# A nanobody against Desulfobotulus glutaredoxin

The target, glutaredoxin from Desulfobotulus: MKGTDQNKSDQNKSDTVTLYSLSTCSHCKSTKQLLNECSVAYSFTDVDMLDQEERALILKELRELNPRCSFPTIVINDRVIVGFRENEIREALGL

The starting binder, a nanobody (VHH): QVQLQESGGGLEQAGDSLRLSCAASGLPIKLFAMGWFRQAPGKEREFVAYINDDGNRPYYTNSVKGRFTISRDNAKNTVYLQMNSLKPEDTAVYYCARAALIPRVGDEESYKYWGQGTQVTVSS

Co-folded model of the target and the binder:
Amino acid sequence: MKGTDQNKSDQNKSDTVTLYSLSTCSHCKSTKQLLNECSVAYSFTDVDMLDQEERALILKELRELNPRCSFPTIVINDRVIVGFRENEIREALGL
Amino acid sequence: QVQLQESGGGLEQAGDSLRLSCAASGLPIKLFAMGWFRQAPGKEREFVAYINDDGNRPYYTNSVKGRFTISRDNAKNTVYLQMNSLKPEDTAVYYCARAALIPRVGDEESYKYWGQGTQVTVSS
């Protein structure tokens, strides 16, 4: 057993990557491209493609993470990175 | 007014199977991760299972791996917990929860909405 996580009872820090984006945003596209090139599994939500009620809900909760509610907002485990900050993103992913 | 309602609990014998359901209303769950927690008498509530918004990345506490399966049907706004090979130590009230946007998978403080719970009792 790889033994660095004594309580790794199903939390996988490196596998939890979530991206909040706009479908037409160039920094969001750059972020997706970086994650794809590094073979990182992630989920994303293009907030501009949500219906009005869904978008309002997501924006309300996103402001708790990022008060400016700007895009991209990348959540890696419990770390929030705002904007396409490639060095910070790579560091959070252990790359 | 988000509501989560668990169902399907009951009294089972060790080795039996049981399927729990969690129906959500007032909120589409397709945008959020979901979790199952349980609380045995006299114990703190503990994490059981998690599933991401797309349904393709489940996580389980070690004591249920290989026996329990979490799944979701976003069209029905419902999350499930299939519980196989039940043991007396699985006896607990089971709670469904909707995760915040930054969930620490097993950390109950990362969950914003909770159901009222459904009792599962497993006798030997």

The site centred on an acidic target helix running through Glu54 to Leu65. From the binder's CDR1 loop, Leu27, Leu31 and Phe32 lay against target Leu50, Leu57 and Ile58, while Lys30 paired with target Glu54. In CDR3, Leu101 and Ile102 covered a hydrophobic patch extending toward the target's strands, and Arg98, Lys112 and Arg104 formed salt bridges with target Glu61, Glu64 and Asp78, respectively.

Numbering is sequential along each chain rather than by an antibody convention, and mutations always refer to the binder. Every structure and mutational effect described here was computed, not measured.

## The helix and its hydrophobic patch

The first mutant, Tyr59Trp with Leu101Phe and Asp107Glu, was predicted to destabilize the complex. It had no reliable pose to inspect. Leu101 had nestled among target Tyr20, Glu61, Leu62 and Leu65, where a rigid ring may fit poorly, though the other mutations could have contributed.

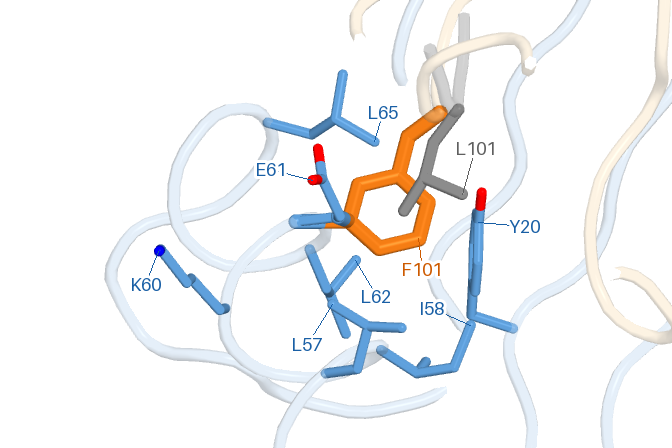
Leu101Phe near target Tyr20, Glu61, Leu62 and Leu65, with the old side chain gray, the new one orange and target residues blue. The close-ups each come from a single predicted structure, whose polar contacts are dashed; the text goes by what most predictions agree on, which may be fewer bonds.

Lys30Glu, Arg104Met and Gly106Phe together gave a predicted loss. No convincing binding position emerged, but the chemistry suggested a cause: Glu30 would repel target Glu54, and neutral Met104 could not keep the salt bridge to target Asp78.

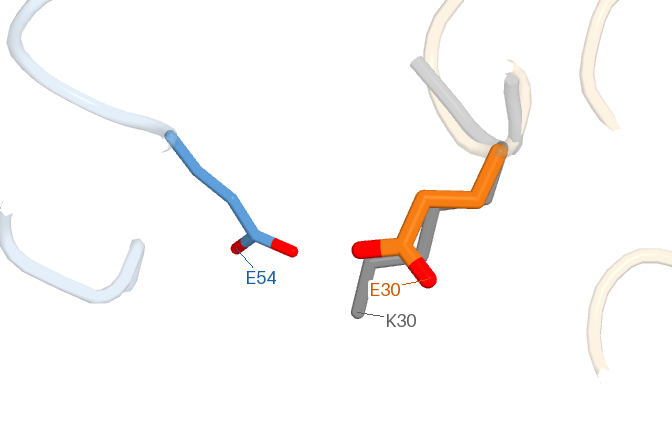
Lys30Glu beside target Glu54, overlaid on the earlier pose.

Combining Lys30Asn, Phe32Val and Ile102Lys was also predicted to destabilize the complex, and left the pose uncertain. The mutant removed the charge facing target Glu54, shrank the side chain covering target Leu57 and Ile58, and brought a charge toward hydrophobic target Leu65 and Val75. Any of these could have been costly.

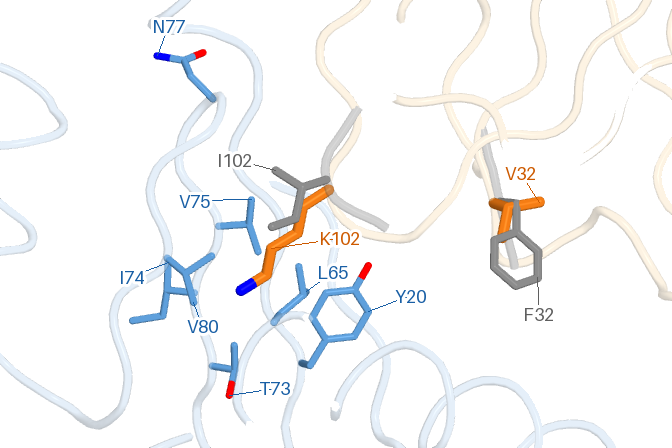
Ile102Lys and Phe32Val overlaid on the earlier pose, with target Tyr20, Leu65, Val75 and Val80.

Lys30Arg with Pro103Leu produced a large predicted gain and became the running best. Arg30 kept the salt bridge to target Glu54, while binder Leu27 lost its packing on target Leu57. Pro103 had only grazed target Asn77, whereas Leu103 formed a backbone-to-backbone hydrogen bond with it. Replacing proline frees a backbone NH and relaxes the loop, which may explain the bond, although neither mutation was tested alone.

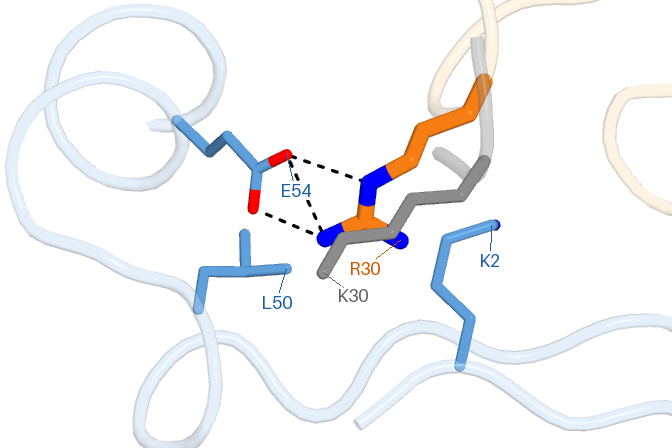
Lys30Arg near target Leu50 and Glu54.

## CDR2 and the target's strand

Asp54Lys, Arg57Phe and Pro58Lys were together predicted to stabilize the complex, and all were carried into the running best. Where binder Asp54 had hardly reached target Ser43, the longer lysine packed against it and hydrogen-bonded to the backbone of target Phe44. Binder Arg57 had contacted target Ala41 and bonded to the backbone of Asp15; Phe57 instead lay across target Ser14, Asp15 and Thr16. Lys58 merely brushed target Ser9, and binder Tyr59 lost its packing on target Ser14. The new contacts apparently outweighed those given up.

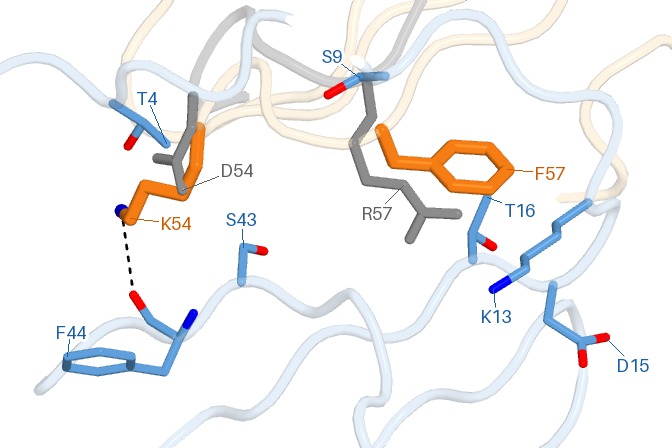
Arg57Phe and Asp54Lys near target Asp15, Thr16, Ser43 and Phe44.

## CDR3 beside target Leu65 and Asp78

A mutant carrying Asn52Asp, Ala100Thr and Ile102Asn suffered a large predicted loss. Its pose could not be trusted. Ile102 had packed on target Leu65, Val75 and Asp78, while the other two positions had made little or no contact, so the polar replacement at 102 was the obvious suspect.

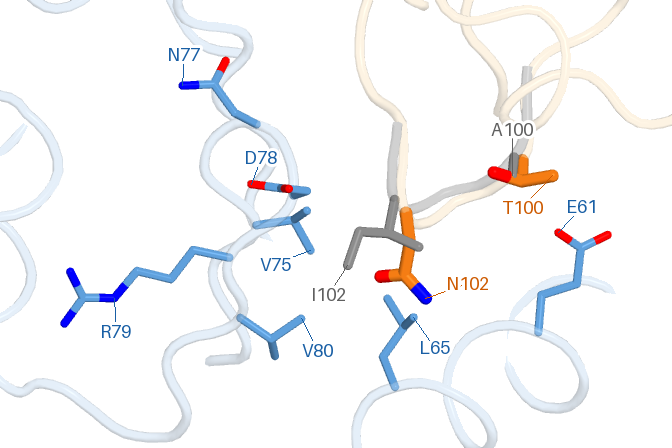
Ile102Asn and Ala100Thr overlaid on the earlier pose, near target Glu61, Leu65, Val75 and Asp78.

Ala33Ser with Ile102Asn was predicted to destabilize the complex severely, again with no dependable pose. Ala33 had made no lasting target contact, so suspicion once more fell on position 102.

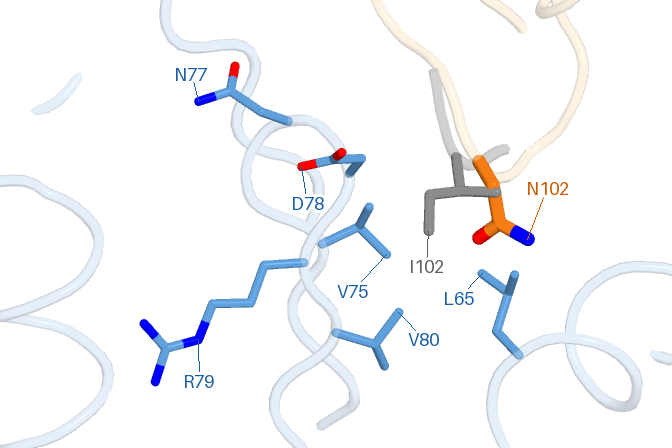
Ile102Asn overlaid on the earlier pose, near target Leu65, Val75 and Asp78.

Pro28Thr, Ala33Ser and Ile102Asn together yielded a predicted gain and became the running best. Asn102 gave up the packing on target Val75, but stayed against Leu65 and Asp78 and added a hydrogen bond to the Asp78 backbone. Binder Tyr59 regained target Ser14, and Ser33 stayed out of contact.

Only Pro28Thr separated this mutant from the previous one, so it made the difference in this background. The contacts did not explain why: Pro28 had packed on target Glu54, and Thr28 only skimmed Glu54 and Leu57. Asparagine at 102 was evidently acceptable in the right context.

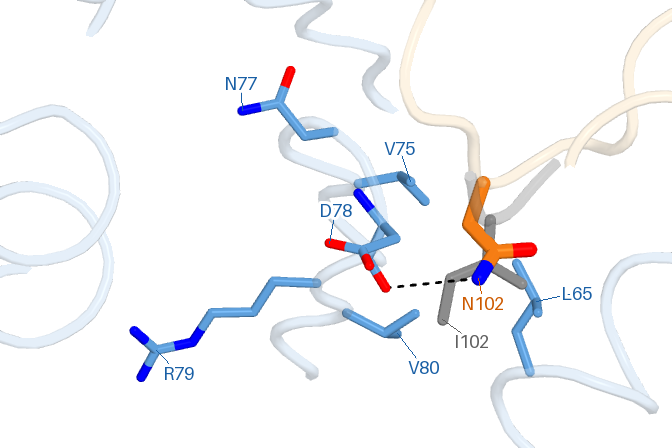
Ile102Asn near target Leu65, Val75, Asn77 and Asp78.

Arg30Lys, Tyr50Asp and Arg104His brought a large predicted loss. The pose shifted, and Lys30 no longer bridged to target Glu54. Binder Asp50 lost the tyrosine's packing on target Thr16, while His104 moved there from target Asp78, abandoning that salt bridge. Binder Phe32 and Arg98 lost target Glu61, and Asn102 left target Leu65 for hydrogen bonds with Thr18 and Ser43. Since the starting design had bridged Glu54 with Lys30, lysine itself was not incompatible with that contact.

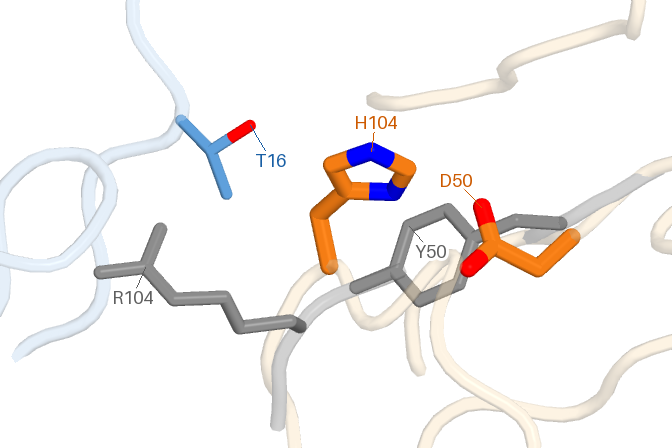
Arg104His and Tyr50Asp near target Thr16, with the old binder overlaid on the new pose.

## The rim and the centre of the interface

Asn52Asp, Ala100Thr and Gly106Thr left predicted stability about unchanged, and the running best was kept. Position 52 still only grazed target Ser43, and neither threonine engaged the target. Added packing of binder Phe57 on target Tyr42 and binder Arg104 on target Asn77 brought no evident benefit.

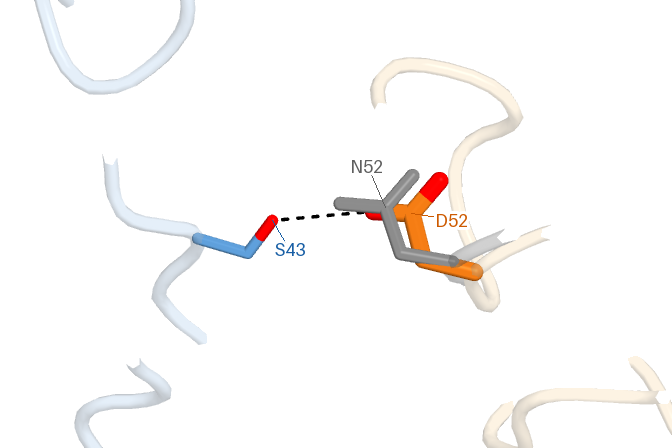
Asn52Asp beside target Ser43.

Tyr59Asn with Leu101Ser was predicted to destabilize the complex greatly. No credible pose remained. Tyr59 had rested on target Ser14, and Leu101 on target Tyr20, Glu61 and Leu62; small polar replacements would probably leave both surfaces poorly covered.

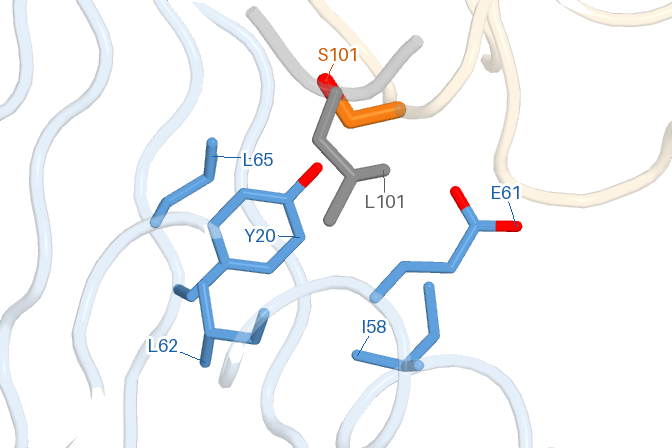
Leu101Ser overlaid on the earlier pose, near target Tyr20, Ile58, Glu61 and Leu62.

For Tyr59Leu, Asn102Phe and Lys112Asn, the result was a large predicted loss. Leu59 still reached target Ser14, and Phe102 still packed on target Leu65 and Asp78, but its ring could not make the hydrogen bond to the Asp78 backbone. Asn112 lost the salt bridges to target Glu61 and Glu64. Binder Phe32 and Leu101 also slipped off target Ile58 and Leu62, respectively, suggesting a looser fit along the helix.

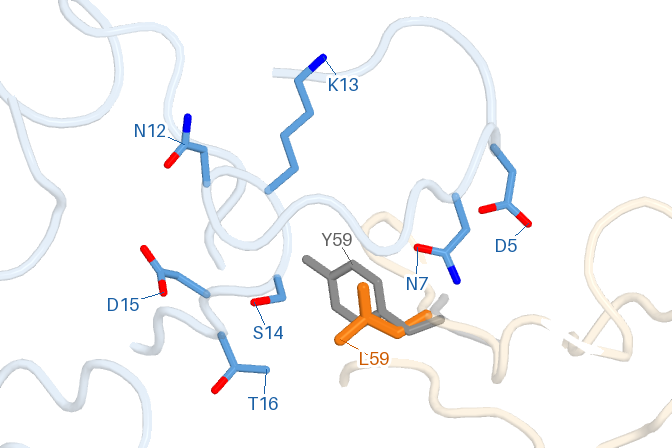
Tyr59Leu near target Asn12, Ser14, Asp15 and Thr16.

Ala100Thr with Gly106Thr was predicted to be essentially neutral and was not retained. Neither position had a stable target contact before or after. The similar result with Asn52Asp included suggested that this mutation also mattered little.

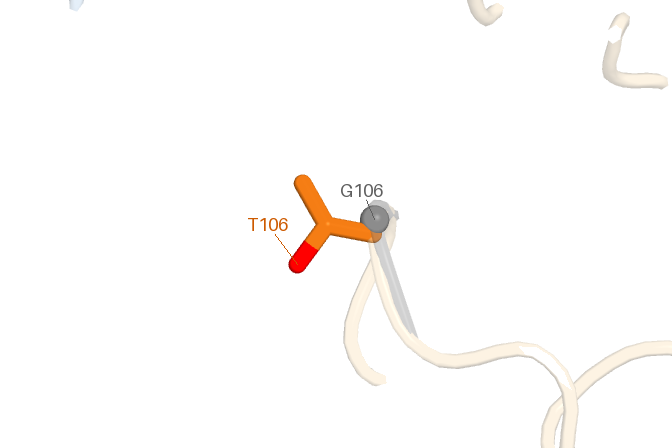
Gly106Thr, with no target residue close enough to be drawn.

Tyr50Asn, Leu103Phe and Lys112Glu were predicted to destabilize the complex markedly. Glu112 put a negative charge near target Glu61, replacing attraction with likely repulsion. In a shifted pose, binder Asn50 lost the contact with target Thr16, and Phe103 packed there instead of bonding to target Asn77. Binder Asn102 lost its hydrogen bond to target Asp78, and Arg104 its packing on that residue.

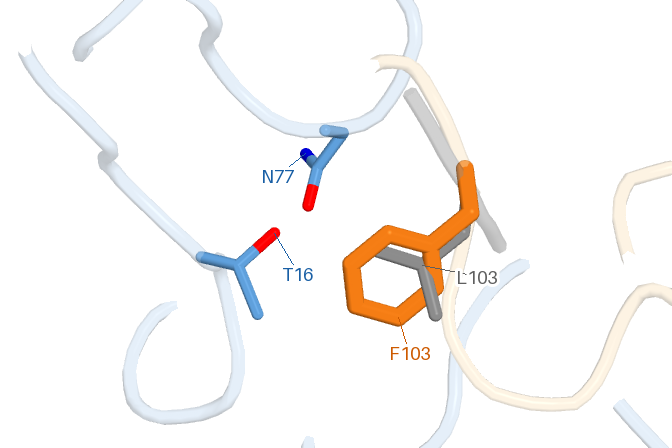
Leu103Phe with target Thr16 and Asn77.

Ala99Gly with Asp107Thr made no appreciable predicted difference, so the running best stood. Both positions remained without steady target contacts, and the only addition was binder Arg104 packing on target Asn77.

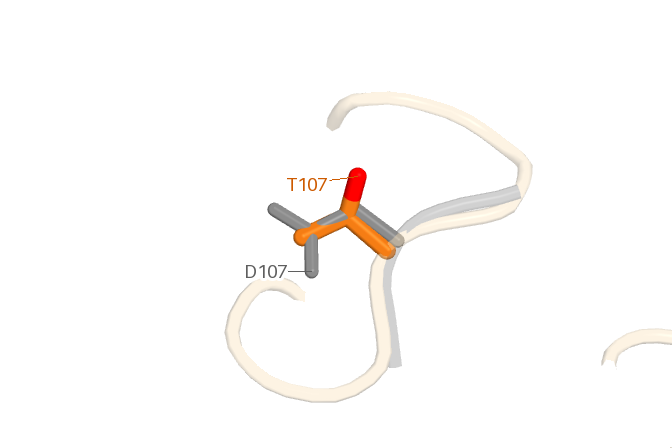
Asp107Thr, with no target residue near enough to show.

## Contacts spanning the helix and flanking loops

Leu31Tyr with Asn102Phe incurred a large predicted loss. Tyr31 kept target Leu50 and added a hydrogen bond to Glu54, but no longer packed on Ile58. Binder Arg30 lost its salt bridge to target Glu54, and Phe32 its packing on target Glu61. Phe102 again lacked the bond to the target Asp78 backbone. The new hydrogen bond seemed a poor trade for these contacts.

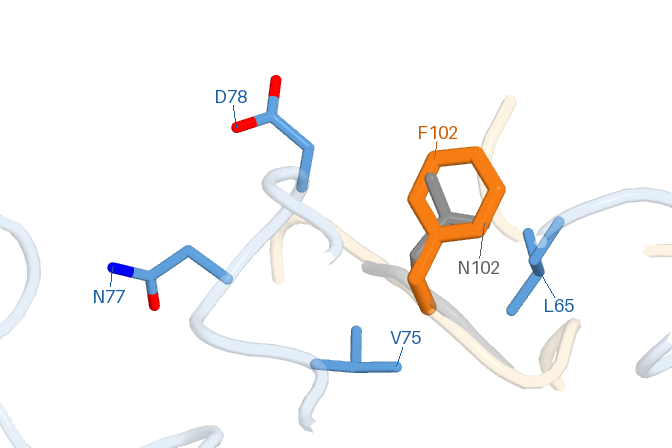
Asn102Phe near target Leu65, Val75, Asn77 and Asp78.

The combination of Tyr59Arg, Arg98Ser and Asn102Trp was predicted to be strongly destabilizing. Arg59 left target Ser14, Ser98 could not replace the salt bridge to target Glu61, and bulky Trp102 kept only its packing on target Asp78. Binder Phe32 also lost target Ile58 and Glu61, and Lys112 lost target Glu64, so much of the hold on the helix was gone.

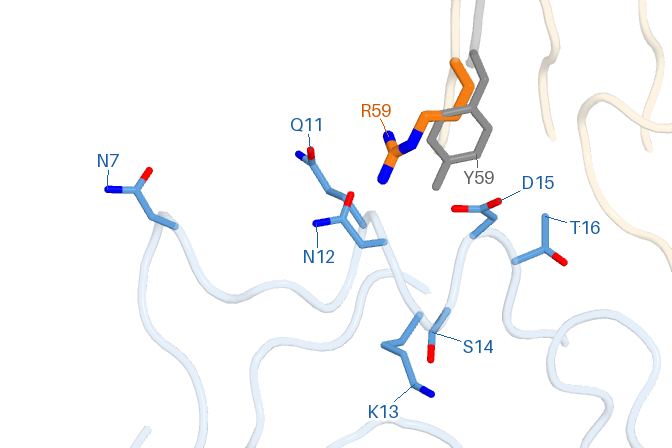
Tyr59Arg near target Asn12, Ser14, Asp15 and Thr16.

Asp53His, Tyr59His and Asn102Leu amounted to a predicted loss. His53 kept the aspartate's hydrogen bond to target Ser43 and added bonds to Thr45 and the Phe44 backbone, the latter as binder Lys54 lost its own. His59 stayed on target Ser14. Leu102 preserved the packing on target Leu65 and Asp78, but the hydrogen bonds from positions 102 and 103 to the target's Asn77–Asp78 loop disappeared. Richer CDR2 contacts apparently did not compensate.

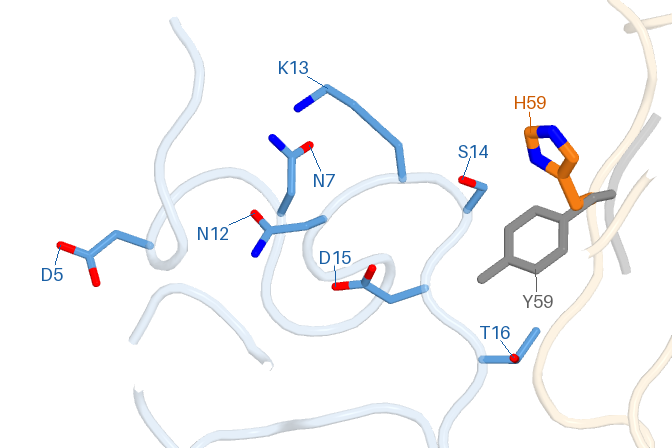
Tyr59His near target Asn12, Ser14, Asp15 and Thr16.

Tyr50Phe, Arg98His and Val105Ile led to a large predicted loss, with the binder's placement unresolved. Tyr50 had packed on target Thr16, and Val105 had barely met target Ser14 and Thr16. Those two mutations were conservative, so a plausible cause was that shorter, mostly neutral His98 could not sustain the salt bridge to target Glu61.

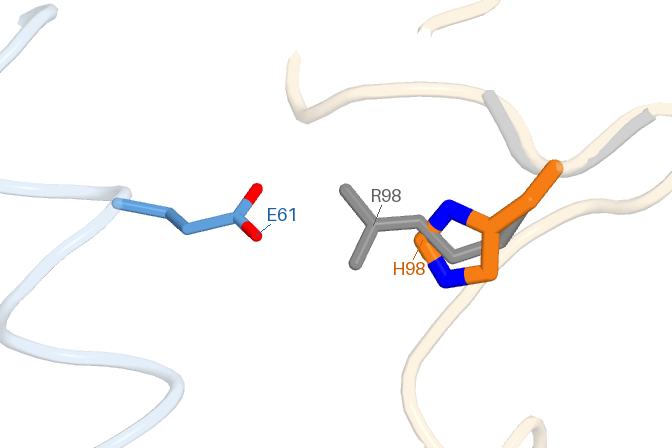
Arg98His beside target Glu61, overlaid on the earlier pose.

## The interface as a whole

The best design overall carried Pro28Thr, Lys30Arg, Ala33Ser, Asp54Lys, Arg57Phe, Pro58Lys, Ile102Asn and Pro103Leu. It represented a large predicted gain over the start, although its modelled interface was only moderately confident.

Its sequence was: QVQLQESGGGLEQAGDSLRLSCAASGLTIRLFSMGWFRQAPGKEREFVAYINDKGNFKYYTNSVKGRFTISRDNAKNTVYLQMNSLKPEDTAVYYCARAALNLRVGDEESYKYWGQGTQVTVSS

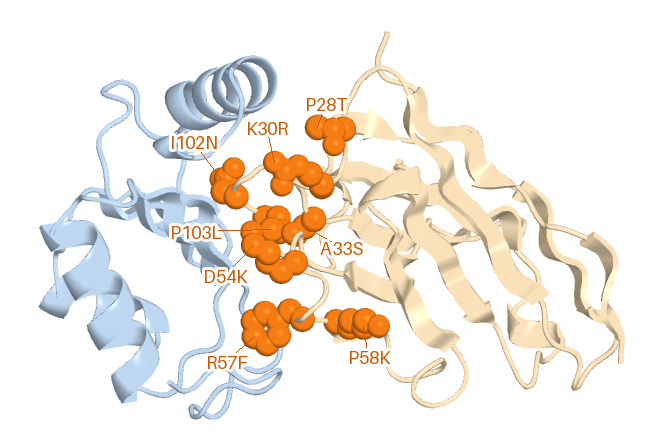
The final complex, with the target pale blue, the binder pale orange and side chains that differ from the start as orange spheres.

Because mutations came in groups, individual preferences remained inferences. The predictions favored positive charges facing the target's acids: binder Arg30 at Glu54, Arg98 at Glu61, Lys112 at Glu61 and Glu64, and Arg104 at Asp78. Every mutant that removed or reversed one of these charges fared worse. They also favored hydrophobic binder Leu31, Phe32 and Leu101 along the helix, where neither the larger nor the smaller replacements tried appeared in an improved mutant.

At the target's Asn77–Asp78 loop, the predictions favored hydrogen bonds to the backbone, from binder Leu103 and, with Thr28 present, Asn102. Aromatic residues at 102 or 103 accompanied large predicted losses. In CDR2, the favored arrangement had binder Tyr50 and Tyr59 on target Thr16 and Ser14, with binder Asp53 and Lys54 bonding to target Ser43 and Phe44. Binder positions 52, 99, 100, 106 and 107 tolerated modest changes but offered no predicted gain.